Antibody variants against a bacterial sterol-binding domain protein

The site on this bacterial sterol-binding domain protein poses a problem of mixed chemistry. Its helices expose methionine, phenylalanine and leucine next to polar side chains and open backbone, so an antibody must cover a greasy surface without stranding polar groups away from water. All structures and binding changes described here are computational predictions, and none has been checked by measurement.

Target sequence: MTTEEVFHELKNRLAGKTPDQLANSQGTYQFNLSGDDGAQYYVTVTPSGATVEAGTAPAPGVTISMTAADFKALAGGQLNPMSAFMSGKLSVAGDMGLALKLQTLIS

Starting antibody Fv: VH: QVQLQQSGPRLVRPSQTLSLTCAISGDSISRPFALNSWIRQSPSRGLEWLGRTYYYGRWNNDYAVSVKSRITVNPDTSRNQFTLQLNSVTPEDTALYYCAREVAGKDNRRKIYWGQGTLVTVSS VL: QSALTQPASVSGSPGQSITISCTGTSSDIGRYNPVTWYQQHPDKAPKVLLYYPSGRASGVSSRFSGSKSGNTASLTISGLQAEDQADYHCSSVDSSGLLVFGGGTKLTVL

Residues are numbered sequentially along each chain.

Heavy-chain Y56W, in CDR-H2, makes predicted binding weaker than that of the starting design. The tyrosine rests against target M82 and hydrogen-bonds to target Q103. The variant cannot be placed reliably, but tryptophan is bulkier and lacks the hydroxyl that probably makes this bond.

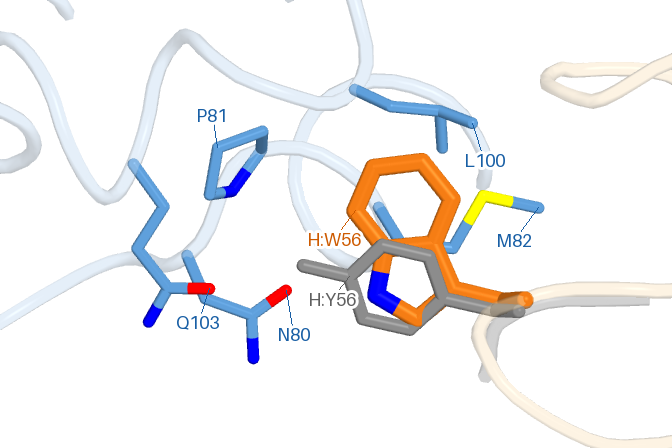
Heavy-chain Y56W is overlaid on the earlier pose near target M82 and Q103, with the old side chain gray, the new one orange and target residues blue. Here and below, any dashes link polar atoms that lie close in one sampled model; the text follows the consensus of the predictions, so the two can differ.

With heavy-chain P32K, in CDR-H1, predicted affinity falls sharply. Proline lies against target M96 and L100. No dependable model of the variant complex emerges, though a charged lysine is a plausible mismatch for these nonpolar neighbors.

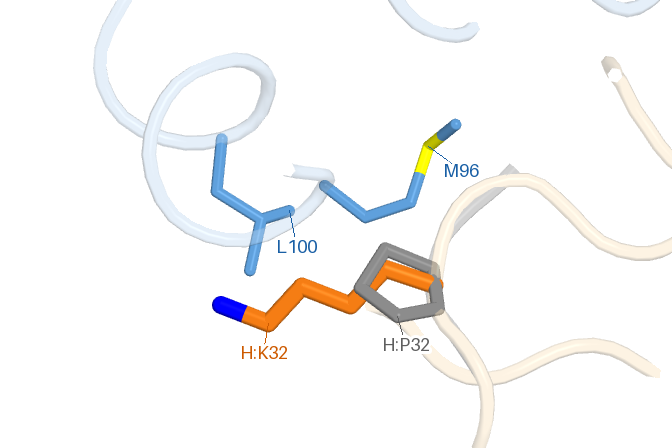
Heavy-chain P32K is overlaid on the earlier pose beside target M96 and L100.

Heavy-chain Y56R greatly reduces predicted binding. Whether arginine keeps the tyrosine's contacts with target M82 and Q103 is unknown, because its placement is uncertain. Together with the tryptophan result, this suggests that neither an aromatic ring nor hydrogen-bond donors suffice without tyrosine's particular shape.

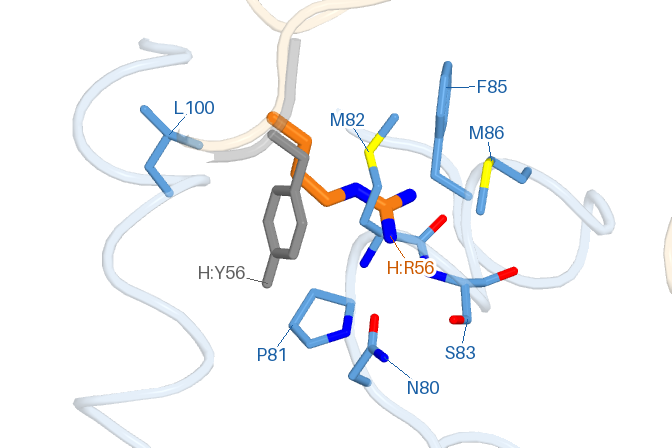
Heavy-chain Y56R is superimposed on the earlier pose near target P81, M82 and L100.

Computed binding goes down with heavy-chain R52Y, in CDR-H2. The arginine only grazes target M86, and the variant has no trustworthy bound structure, so the contacts do not explain the loss.

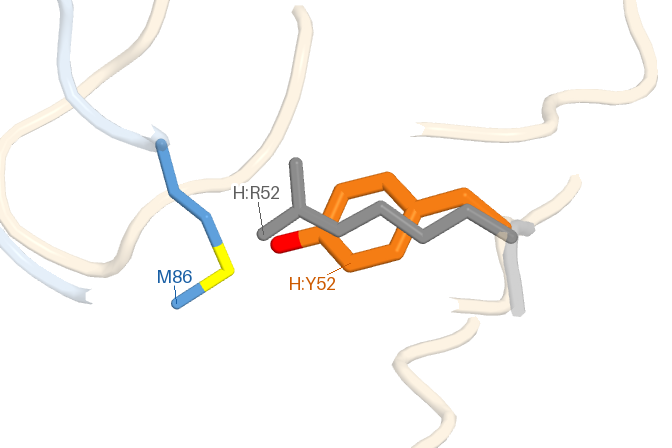
Heavy-chain R52Y is overlaid on the earlier pose next to target M86.

Light-chain P34S, in CDR-L1, makes predicted binding much weaker. Proline sits against target S87 and G88, where a helix gives way to a loop. The serine's contacts cannot be assigned with confidence, but it may offer too little nonpolar surface to fill this spot.

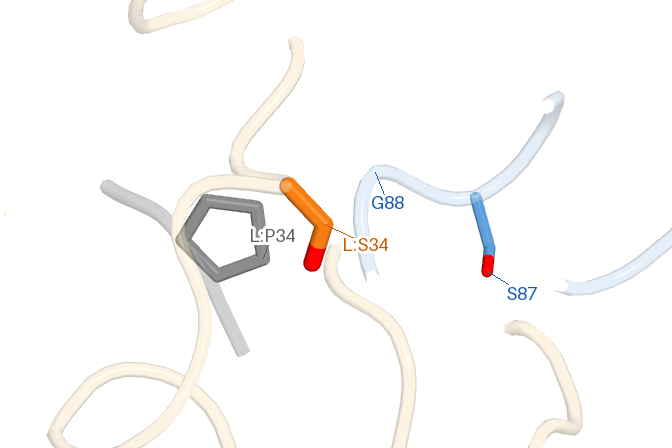
Light-chain P34S is shown with target S87 and G88.

With light-chain G97L, in CDR-L3, predicted affinity rises. Glycine scarcely reaches target M86 and S87, whereas leucine settles against target S83 and M86. Covering more of the methionine probably outweighs the accompanying loss of a backbone hydrogen bond between heavy-chain N108 and target S91. This variant becomes the best design so far.

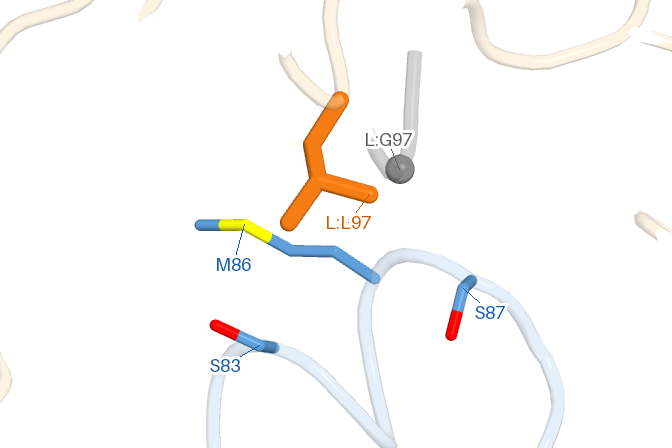
Light-chain G97L is shown with target S83, M86 and S87.

Added to that design, heavy-chain R52F sends computed binding steeply down. In this background the arginine lies against target M86, while the phenylalanine variant has no reliable placement. Both aromatic replacements fare poorly, which suggests that the position needs arginine's flexibility or charge.

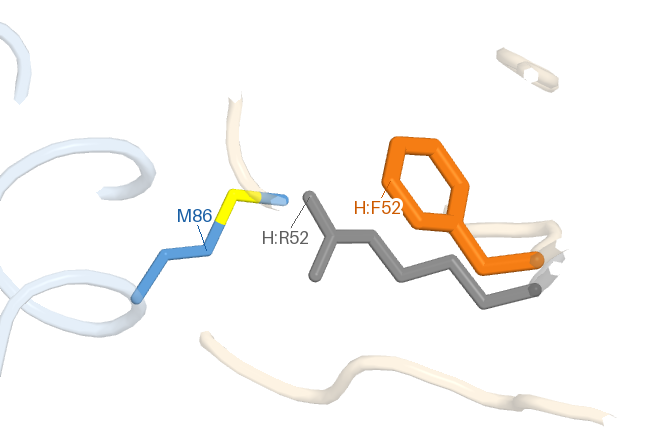
Heavy-chain R52F is superimposed on the earlier pose beside target M86.

Heavy-chain K106R, in CDR-H3, leaves predicted binding essentially unchanged. Lysine brushes target A93, and arginine brushes target A93 and G94, while heavy-chain A104 gains a contact with target M96. Exchanging one peripheral positive charge for another seems to matter little, and lysine is retained.

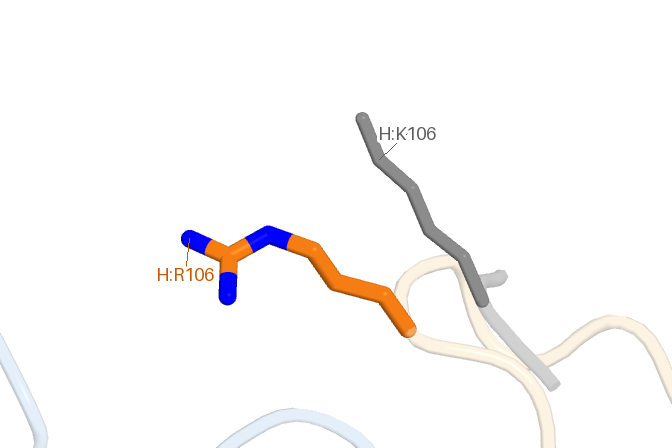
Heavy-chain K106R is shown with the earlier antibody overlaid on the new pose and no target residue near enough to draw.

Predicted binding is improved by light-chain P34T. Threonine keeps the contact with target S87 but gives up G88. Nearby, light-chain Y32 comes to rest on target S87 and K89, while light-chain V93 loses its contact with S87. Threonine's extra methyl group may supply bulk that serine lacks and help position the loop, although serine was tried without light-chain G97L. The mutation joins G97L in the best design so far.

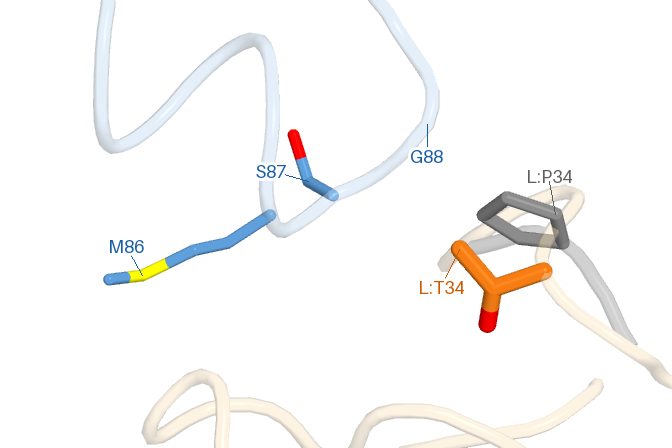
Light-chain P34T is shown with target M86, S87 and G88.

Heavy-chain N108G, in CDR-H3, makes predicted binding stronger. Both residues only skim the target strand from S91 to A93, and the asparagine also grazes target S65. The clearest difference lies elsewhere, in a new hydrogen bond between the backbones of heavy-chain K106 and target G94. Glycine's conformational freedom may let the loop reach this geometry. The mutation is carried forward with the two light-chain changes.

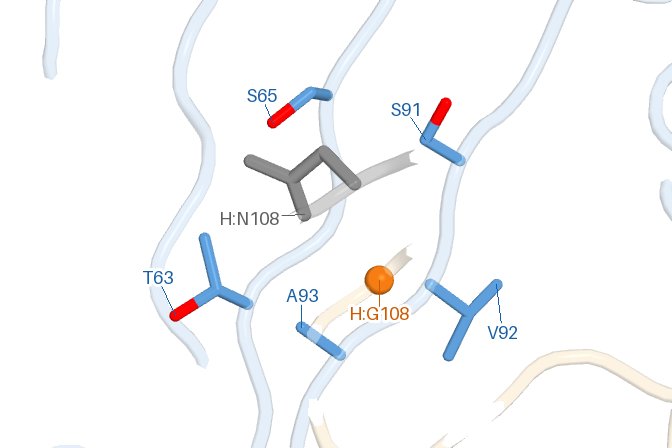
Heavy-chain N108G is shown with target S65, S91, V92 and A93.

Predicted affinity falls with heavy-chain D107I, next door in CDR-H3. Aspartate and isoleucine each make only glancing contact with target A93, so the contacts leave this result unexplained.

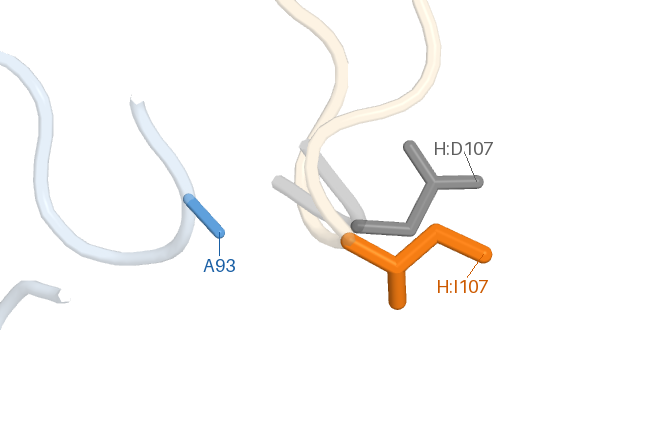
Heavy-chain D107I is shown beside target A93.

Heavy-chain F33T, in CDR-H1, greatly reduces predicted binding. The phenylalanine nestles among target P81, M82, F85, L90, V92 and A99, whereas threonine reaches just M82, F85 and M96. Heavy-chain P32 also loses target M96, and heavy-chain L35 loses target F85. A small polar side chain apparently can neither fill this hydrophobic patch nor support the neighboring contacts.

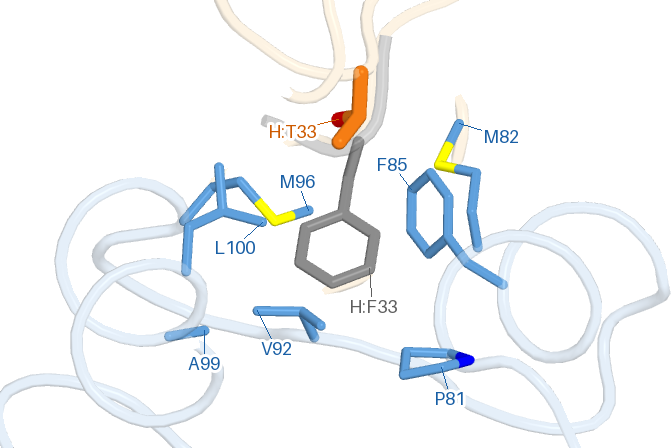
Heavy-chain F33T is shown among target P81, M82, F85, V92, M96 and A99.

With heavy-chain A104K, in CDR-H3, computed binding goes down sharply. Alanine fits against target F85 and M96, and lysine keeps only F85. Heavy-chain R110 loses both its packing against target F85 and its hydrogen bond to that residue's backbone, and heavy-chain F33 loses target L90. The long, charged side chain probably crowds a snug nonpolar space.

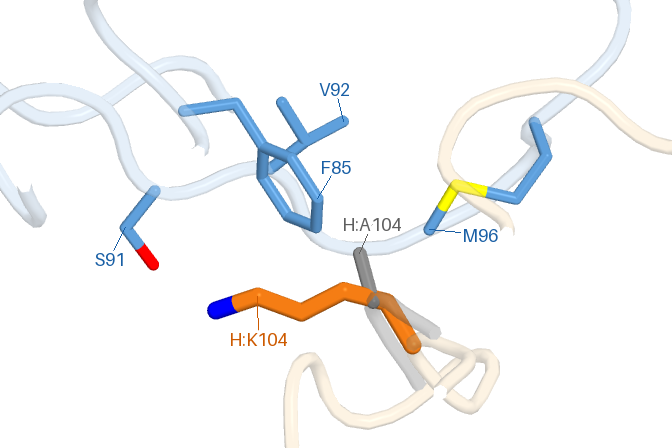
Heavy-chain A104K is shown with target F85, S91, V92 and M96.

Predicted binding is about the same after heavy-chain G105S, also in CDR-H3. Serine, like glycine, makes only light contact with target V92, A93 and M96. There seems to be room for a small side chain but nothing to gain from it, so glycine stays.

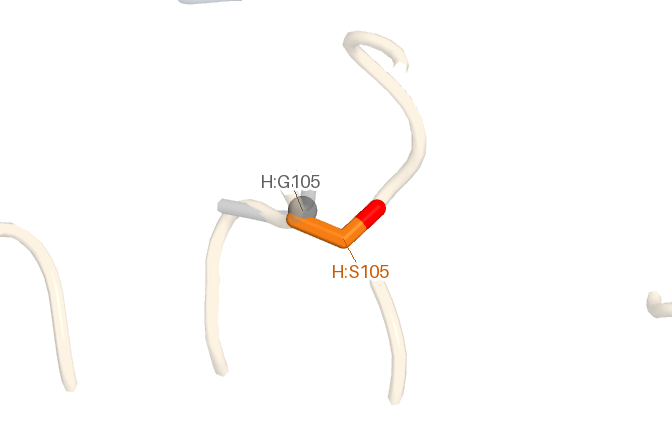
Heavy-chain G105S is shown with no target residue close enough to draw.

Light-chain L97D makes predicted binding weaker. In the best design so far, leucine covers target S83, M86 and S87, whereas aspartate merely grazes S87. Leucine thus outperforms both glycine and a charged residue of similar shape, consistent with a need for nonpolar bulk beside the methionine.

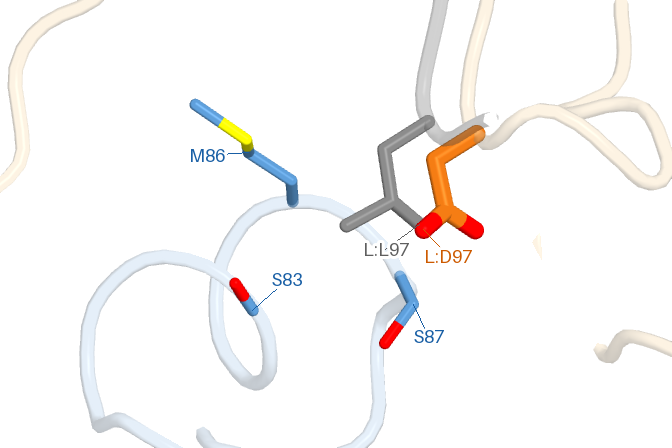
Light-chain L97D is shown with target S83, M86 and S87.

With heavy-chain Y54L, in CDR-H2, predicted affinity falls. Tyrosine spans target M82 and M86, but leucine reaches only M82. Heavy-chain F33, L35 and R52 also lose their contacts with target L90, F85 and M86, respectively. Methionine often pairs well with aromatic rings, and hydrophobicity alone appears not to replace the ring's reach and flat face.

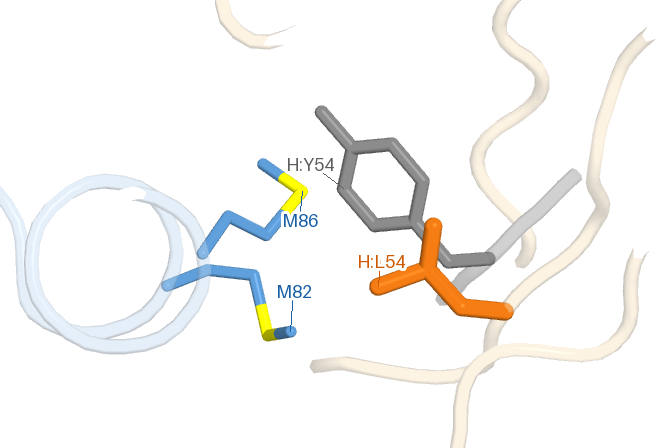
Heavy-chain Y54L is shown with target M82 and M86.

The best design overall is light-chain G97L + light-chain P34T + heavy-chain N108G. Its predicted binding is much stronger than that of the starting design, and its interface is modelled with confidence.

Final antibody Fv: VH: QVQLQQSGPRLVRPSQTLSLTCAISGDSISRPFALNSWIRQSPSRGLEWLGRTYYYGRWNNDYAVSVKSRITVNPDTSRNQFTLQLNSVTPEDTALYYCAREVAGKDGRRKIYWGQGTLVTVSS VL: QSALTQPASVSGSPGQSITISCTGTSSDIGRYNTVTWYQQHPDKAPKVLLYYPSGRASGVSSRFSGSKSGNTASLTISGLQAEDQADYHCSSVDSSLLLVFGGGTKLTVL

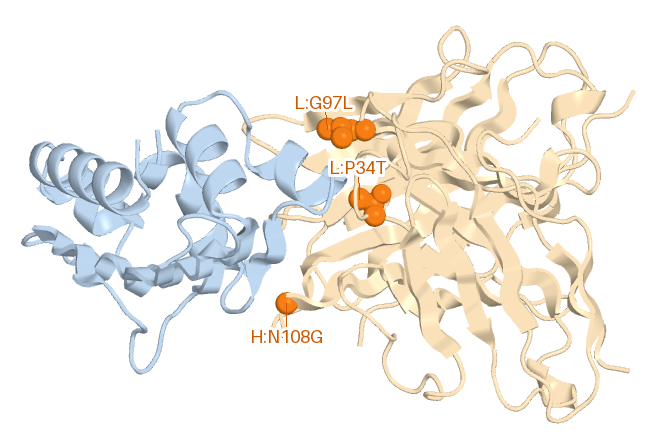
The final complex is shown with the target pale blue, the antibody pale orange and the side chains that differ from the start as orange spheres.

The predictions favor a binder that covers the target's nonpolar patch around M82, F85, M86 and M96 with closely fitted side chains. In the heavy chain, this means a large hydrophobic ring at F33, compact nonpolar residues at P32 and A104, and tyrosines at Y54 and Y56, the latter hydrogen-bonding to target Q103. Arginine is preferred at heavy-chain R52, beside target M86. Heavy-chain K106 and R110 add hydrogen bonds to the target backbone, with glycine at heavy-chain 108 apparently enabling the first.

In the light chain, the predictions favor leucine at 97 against target S83, M86 and S87, and threonine at 34, with Y32 lying on target S87 and K89. They disfavor the charged replacements tried at heavy-chain 32, 56 and 104 and light-chain 97, as well as smaller side chains at heavy-chain 33 and 54. They also argue against aromatic rings at heavy-chain 52, tryptophan at heavy-chain 56, isoleucine at heavy-chain 107 and serine at light-chain 34.